A tyrosine on a loop marks this site on a ComF family protein from Ructibacterium gallinarum. Around it, helices offer more tyrosines and a scattering of charges to a 73-residue minibinder with two helices. All structures and binding outcomes here are computed, and none has experimental backing.

Target: MKKCDFCRVYPNLPFERICSAYVYEGKAKEALKRFKRERYQGYAQEFAEYLKAVVEYDCTNVKFDVVISVPPRPERMKKEGYDQARCLAKELAGRMNVTYLESVMRQKEKRAKQSGLGRAARMKNVKGNYVVRKPEEIAGKVVLLVDDICTTRATFLECAKMLKEAEAAAVYCASAATTI

Starting binder: SRKKKRKQEFKDFKKYLKDKKKFQEKVAKEEAKAKKEGKELSEEKKKENKKEAKKFLKALKKHQEWLLSFIMQ

This is the structural model for those sequences.
Amino acid sequence: MKKCDFCRVYPNLPFERICSAYVYEGKAKEALKRFKRERYQGYAQEFAEYLKAVVEYDCTNVKFDVVISVPPRPERMKKEGYDQARCLAKELAGRMNVTYLESVMRQKEKRAKQSGLGRAARMKNVKGNYVVRKPEEIAGKVVLLVDDICTTRATFLECAKMLKEAEAAAVYCASAATTI
Amino acid sequence: SRKKKRKQEFKDFKKYLKDKKKFQEKVAKEEAKAKKEGKELSEEKKKENKKEAKKFLKALKKHQEWLLSFIMQ
């Protein structure tokens, strides 16, 4: 699948479109690496300003109900304590005047054995790596799902699939950068 | 001034986005018309569209190199 077709709508995909502001090369790659390491809020502000423009032009006449972010891997969150996708999504939502919803999705962690009444049932009912924790906030909504970098479509596909199973009306995806 | 230059560059970026969207819509219309007639676009037209898409990609890379320099100083 060609990467230049990321903004095309495919039949049966759980999202309408993926929008990205930059190609993950040169200054954009350097800036995103610094964003991950230095936690400088100015990076999120600049990325959000450009990404807002991209979303407005690529998704003309779309009225988003909520903005959410792709959750980090639990082990990465323990190690780094910083959620770049969340920071970007909050800045973008504020600039777009759209509600940002906290903690809608969670990435499943490796589970130690626990008193397990819900564990077996949840594993049977969950497909893939992501869970929608707040399906009532998603049902009937036009959702903008945000991540910092899109390297493949896999993360957006998995998250969007779960959001559609939670009955989102539509899912649009946005990232600061994409590979090509 | 740097602030004035950044404002102008952001305007130029938005013009680039507008032009790119018009190009993408044109290609989508061409492909839809061909499909309705049971055809694909000619290889010549496909090649033209790829060449134009490459120009937009080059322009984006140029914009992002300049625009991001302001936050990395």
């Amino acid at each position: 699948m060609k990467k230049c077709d990321f903004c095309r709508v495919y039949p049966n995909l759980p999202f309408e479109r993926i929008c990205s502001a930059y190609v993950y090369e040169g200054k954009a790659k350097e800036a995103l690496k610094r964003f991950k390491r230095e936690r400088y809020q100015g990076y999120a502000q600049e990325f959000a300003e450009y990404l807002k423009a991209v979303v407005e032009y690529d998704c003309t006449n779309v009225k988003f109900d909520v903005v959410i972010s792709v959750p980090p891997r639990p082990e990465r969150m323990k190690k780094e304590g910083y959620d770049q996708a969340r920071c970007l999504a909050k800045e973008l939502a504020g600039r777009m005047n759209v509600t940002y919803l906290e903690s809608v999705m969670r990435q499943k962690e490796k589970r130690a054995k626990q008193s397990g009444l819900g564990r077996a049932a949840r594993m049977k009912n969950v497909k893939g790596n992501y869970v929608v924790r707040k399906p009532e906030e998603i049902a009937g909504k036009v959702v903008l799902l945000v991540d910092d970098i899109c390297t493949t479509r896999a993360t957006f596909l998995e998250c969007a699939k779960m959001l559609k199973e939670a009955e989102a009306a539509a899912v649009y995806c946005a990232s600061a950068a994409t590979t090509i | 001034s740097r602030k004035k230059k950044r404002k102008q560059e952001f305007k130029d970026f938005k013009k680039y986005l507008k032009d790119k969207k018009k190009f993408q819509e044109k290609v989508a219309k061409e492909e839809a018309k061909a499909k309705k007639e049971g055809k694909e676009l000619s290889e010549e037209k496909k090649k033209e569209n790829k060449k134009e898409a490459k120009k937009f990609l080059k322009a984006l890379k140029k914009h992002q190199e300049w625009l991001l320099s302001f936050i990395m100083q």

Every mutation is in the binder, and each mutant is compared with the working design, the best so far.

## Positions 57, 60 and 71

From what the model says, isoleucine in place of Leu57, threonine in place of Leu60 and tyrosine in place of Ile71 likely diminish binding greatly. The first two preserve the old contacts. Tyr71 keeps the target's Tyr43 and Glu46, reaches its Tyr40 and hydrogen-bonds to its Gly42 backbone. The added contacts don't explain the loss.

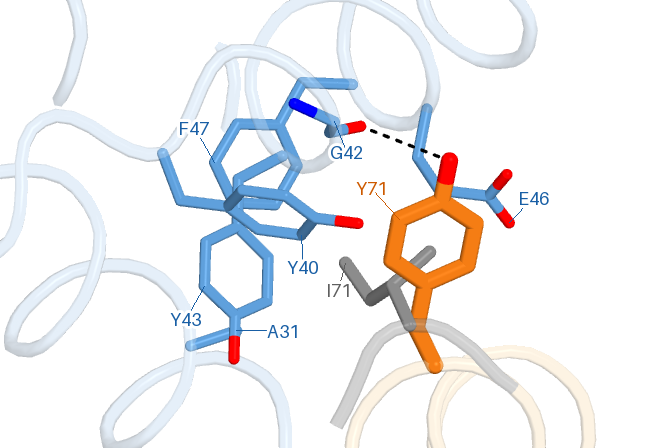
Tyrosine in place of Ile71 near the target's Gly42, Tyr43 and Glu46, with the old side chain gray, the new one orange and target residues blue. Only one of the repeated predictions is pictured each time, with dashes for its possible hydrogen bonds; the text counts only contacts that most of the models share.

## Position 21

With histidine in place of Lys21, binding would probably be unchanged. Both hydrogen-bond to the target's Tyr57 backbone, and histidine trades a bond to the target's Thr60 for contact with Tyr57. The working design keeps lysine.

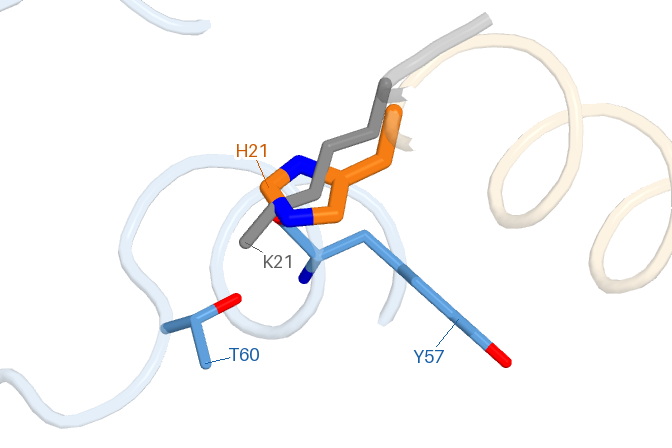
Histidine in place of Lys21, with the target's Tyr57 and Thr60.

## Positions 17, 60 and 68

With phenylalanine in place of Leu17, valine in place of Leu60 and arginine in place of Leu68, the interface is plausibly far less stable. The model cannot place this mutant reliably. Leu17 had nestled against the target's Ala53, Val54 and Tyr57, and Leu68 against its Tyr22, Lys27 and Ala28. A positive charge beside Lys27 could be unwelcome, though any of the mutations might be responsible.

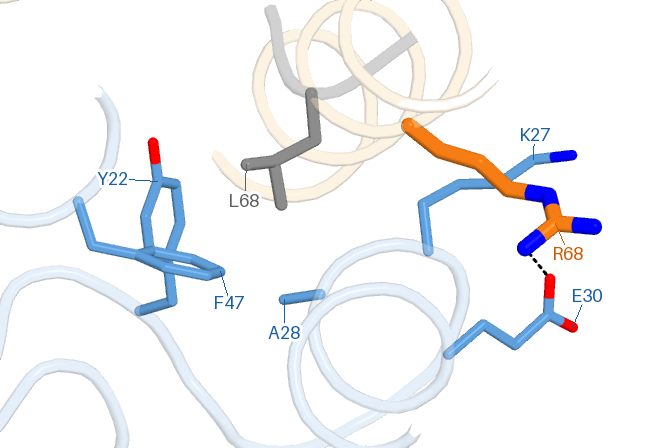
Arginine in place of Leu68, with the target's Tyr22, Lys27 and Ala28.

## Positions 17, 64 and 72

Given tyrosine in place of Leu17, tyrosine in place of Gln64 and glutamine in place of Met72, the binder is predicted to grip more loosely. Its pose shifts. Tyr17 gains a hydrogen bond to the target's Asp58, but Tyr64 loses glutamine's bonds to the target backbone at Val23 and Glu25. Gln72 only grazes the target's Arg34, where methionine also covered Glu30 and Ala31.

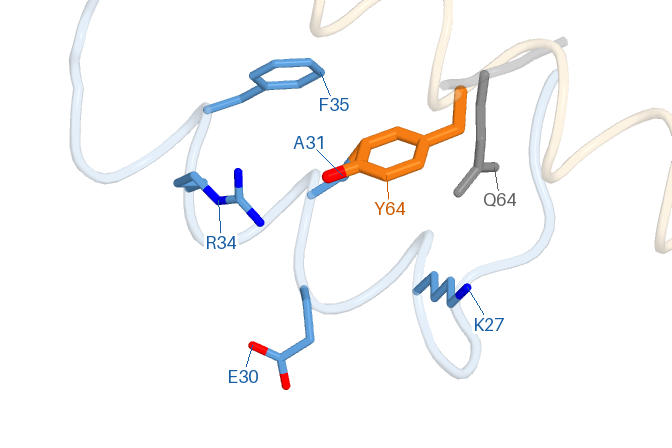
Tyrosine in place of Gln64, the old binder laid onto the new pose, with the target's Lys27, Glu30 and Ala31.

## Position 67

The mutant with phenylalanine in place of Leu67 is probably a stronger binder than the working design. Leucine met only the target's Tyr50, while the ring also reaches Tyr22, Glu46 and Phe47. It seems to fill an aromatic pocket that leucine left partly empty. This becomes the working design.

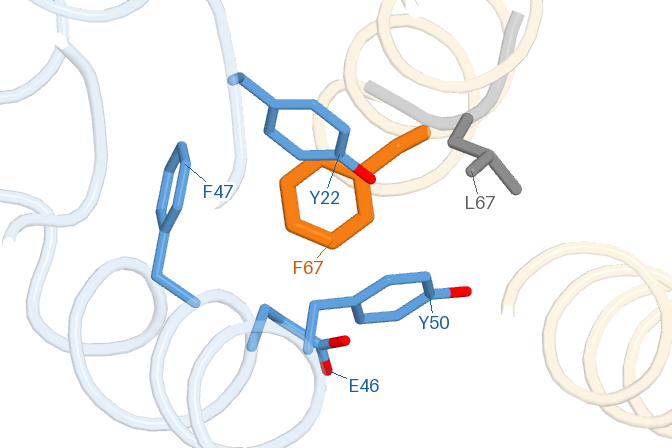
Phenylalanine in place of Leu67, with the target's Tyr22, Glu46, Phe47 and Tyr50.

## Position 60

The model suggests that phenylalanine in place of Leu60 sharply weakens binding. The ring extends leucine's contact with the target's Tyr22 to Ala21 and Val23. Meanwhile, the binder's Phe13 loses the target's Tyr22, and its Phe67 loses the target's Phe47. Bulk against this loop may unseat neighboring side chains.

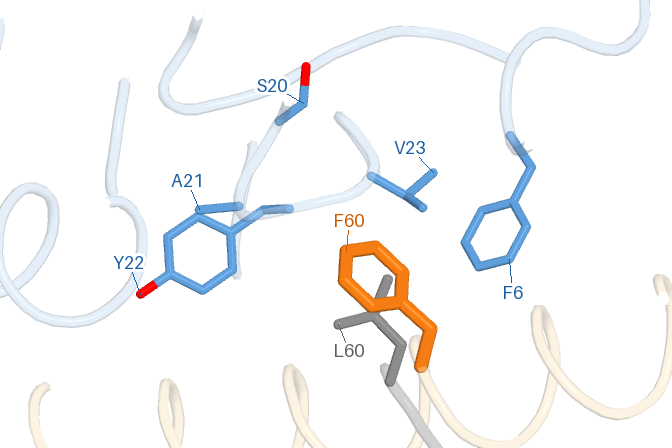
Phenylalanine in place of Leu60, with the target's Ala21, Tyr22 and Val23.

## Positions 11, 20 and 67

With glutamate in place of Lys11, arginine in place of Lys20 and histidine in place of Phe67, binding would probably improve. Position 11 makes no lasting contact either way. Arg20 forms a salt bridge with the target's Asp58, which lysine did not. His67 gives up the target's Phe47 but stays against Tyr50 and hydrogen-bonds to Tyr22 and Glu46, suggesting that a polar ring suits the pocket. No mutation can take sole credit, and all three enter the working design.

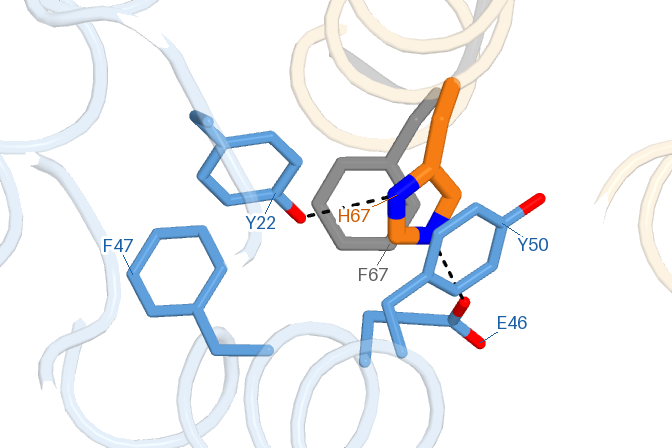
Histidine in place of Phe67, with the target's Tyr22, Glu46, Phe47 and Tyr50.

## Positions 6, 65 and 71

After glutamine in place of Arg6, isoleucine in place of Glu65 and leucine in place of Ile71, the interface is plausibly less stable. Arg6's salt bridges to the target's Glu46 and Glu49 vanish, as does Glu65's to the target's Lys27. Leu71 also misses the target's Phe47, so lost charge pairing and poorer fit may both contribute.

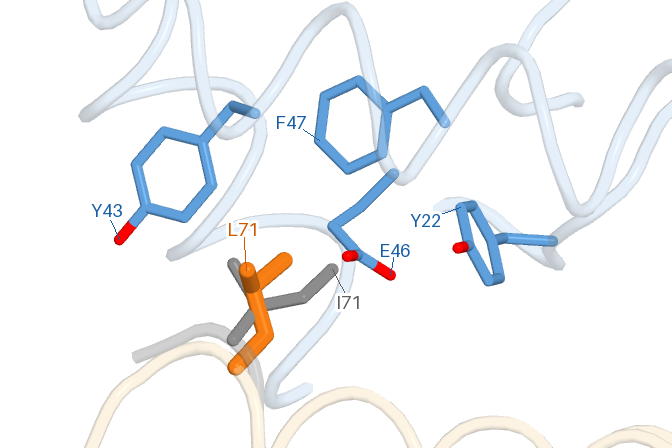
Leucine in place of Ile71, with the target's Tyr43, Glu46 and Phe47.

## Positions 10, 24 and 67

With leucine in place of Phe10, glutamate in place of Gln24 and tyrosine in place of His67, the binder is expected to hold on more loosely. Glu24 gains a salt bridge with the target's Arg17. However, the smaller Leu10 no longer reaches the target's Ala53, and Tyr67 keeps the hydrogen bond to the target's Glu46 but loses the one to Tyr22. These losses may outweigh the new charge pair.

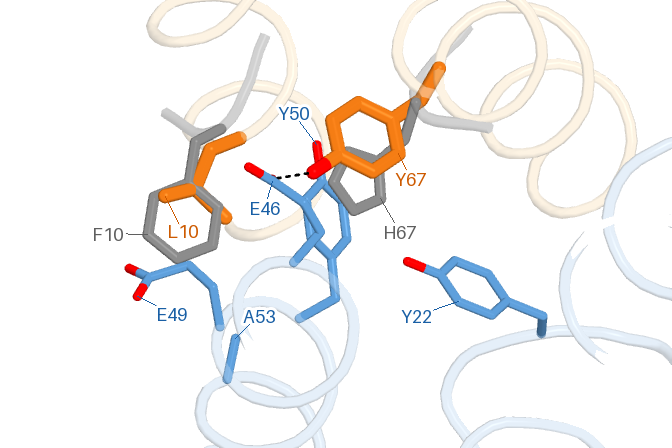
Tyrosine in place of His67 and leucine in place of Phe10, with the target's Tyr22, Glu46, Tyr50 and Ala53.

## Position 56

Against the working design, the mutant with isoleucine in place of Phe56 is probably the weaker binder. Neither side chain touches the target consistently, so direct contacts offer no explanation. Phenylalanine may support the binder's own fold.

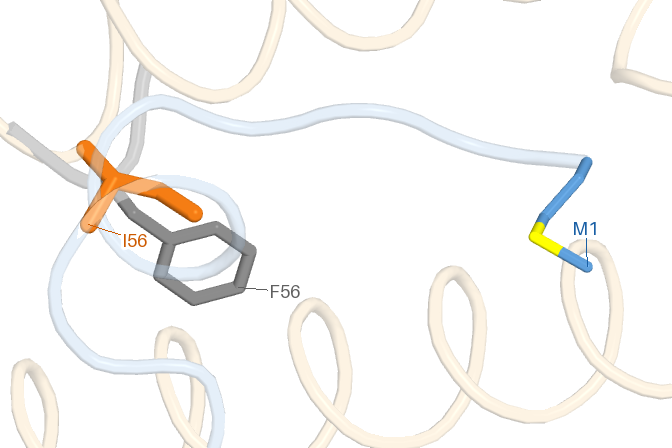
Isoleucine in place of Phe56, with the target's Met1.

## Position 60 again

According to the model, asparagine in place of Leu60 likely makes no real difference to binding. In this working design, leucine only brushes the target's Ala21 and Val23, while asparagine hydrogen-bonds to the Ala21 backbone. A polar residue of similar size appears tolerable, but leucine stays.

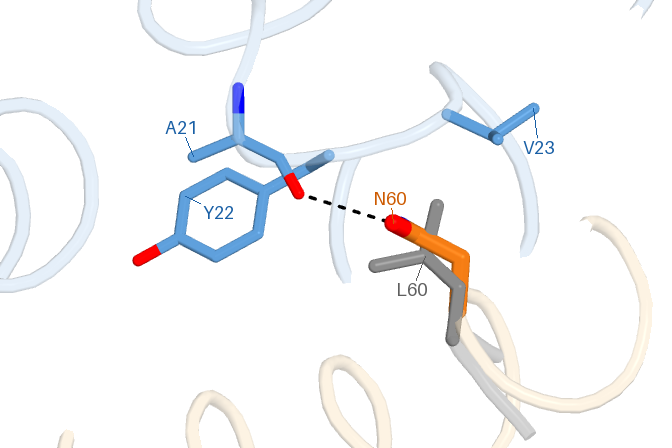
Asparagine in place of Leu60, with the target's Ala21, Tyr22 and Val23.

## Positions 6, 28 and 61

With glutamine in place of Arg6, isoleucine in place of Ala28 and glutamate in place of Lys61, binding would probably be badly compromised. Ile28 picks up the target's Val9, but Arg6's salt bridges disappear again, along with Lys61's to the target's Glu25. Stripping positive charge from beside these glutamates is a reasonable suspect.

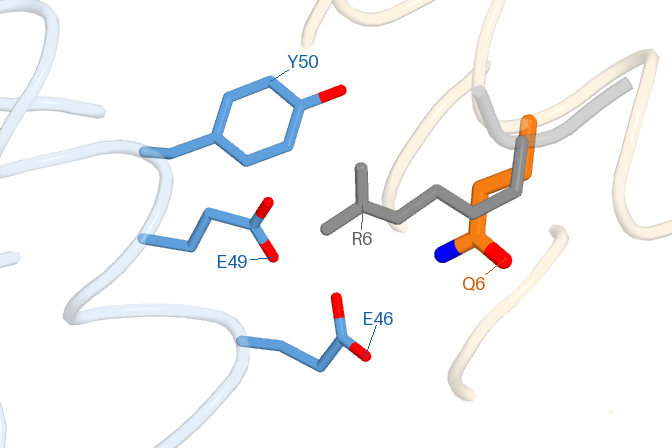
Glutamine in place of Arg6, with the target's Glu46, Glu49 and Tyr50.

## Position 57

With isoleucine in place of Leu57 alone, the interface is plausibly as stable as before. Isoleucine keeps the target's Ile180 and adds its Phe6, and the working design retains leucine. This hints that the first mutant's trouble lay at position 60 or 71, although the background has since changed.

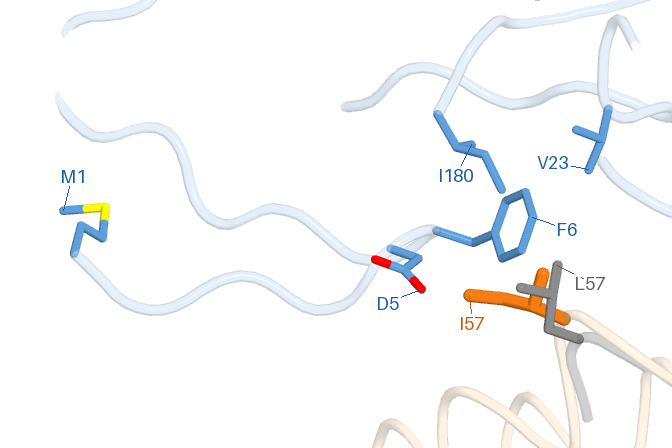
Isoleucine in place of Leu57, with the target's Phe6 and Ile180.

## Position 21 again

With glutamine in place of Lys21, the binder is predicted to grip about as tightly as the working design. Glutamine removes a positive charge near the target's Arg17 and moves a hydrogen bond from the target's Asp58 backbone to that of Tyr57. Lysine, histidine and glutamine all find backbone here, perhaps explaining the tolerance. Lysine stays.

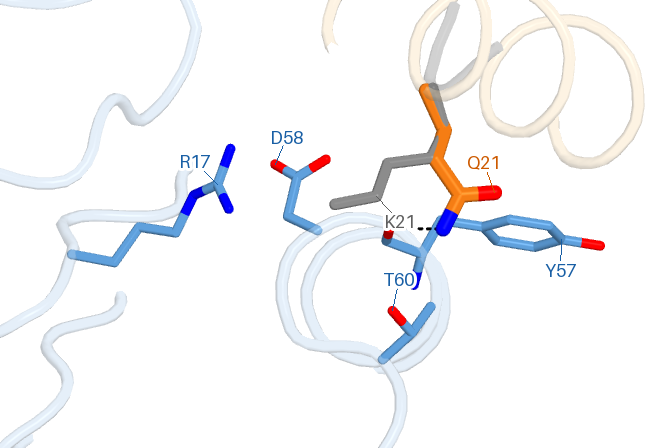
Glutamine in place of Lys21, with the target's Arg17, Tyr57 and Asp58.

## Positions 18, 56 and 71

The mutant with asparagine in place of Lys18, valine in place of Phe56 and tyrosine in place of Ile71 is probably a far weaker binder. Asn18 largely loses lysine's contact with the target's Tyr57, and Val56, like phenylalanine, makes no regular target contact. Tyr71 again bonds to the target's Gly42 backbone, but gives up Phe47. Both Tyr71 mutants fare badly, though neither isolates it.

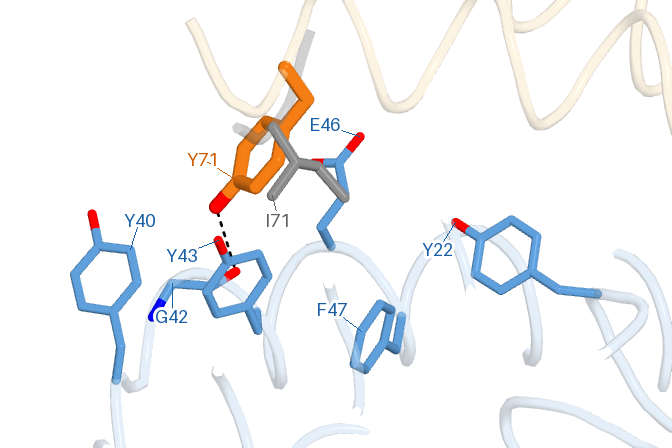
Tyrosine in place of Ile71, with the target's Gly42, Tyr43, Glu46 and Phe47.

## What the target wants

The best design carries glutamate in place of Lys11, arginine in place of Lys20 and histidine in place of Leu67. It is predicted to bind far better than the starting binder, with a confidently modelled interface.

Final binder: SRKKKRKQEFEDFKKYLKDRKKFQEKVAKEEAKAKKEGKELSEEKKKENKKEAKKFLKALKKHQEWHLSFIMQ

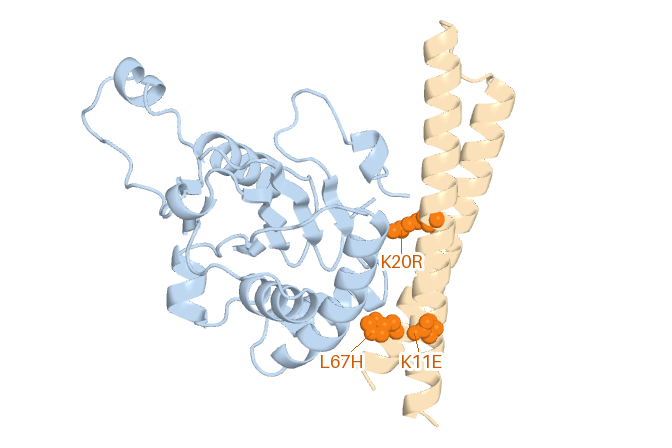
The final complex, with the target pale blue, the binder pale orange and side chains that differ from the start as orange spheres.

The predictions favor a ring at binder position 67, between the target's Tyr22, Glu46 and Tyr50. Phenylalanine beats leucine, and the best design uses a hydrogen-bonding histidine. Hydrophobic side chains carry much of the remaining interface: the binder's Phe10, Phe13 and Leu17 along the target helix from Glu49 to Tyr57, and its Leu68, Ile71 and Met72 around the target's Ala28, Ala31 and Tyr43. The binder's Gln64 adds a backbone hydrogen bond.

The favored design also matches charges, with binder Arg6 facing target Glu46 and Glu49, Arg20 facing Asp58, Lys61 facing Glu25, and Glu65 facing Lys27, though none of these pairs is tested alone. Binder position 21 tolerates other hydrogen-bond donors, 57 accepts isoleucine and 60 accepts asparagine. The predictions argue against phenylalanine at 60 and against shrinking Phe56. More tentatively, they discourage tyrosine at 64 or 71, arginine at 68 and giving up the salt bridges.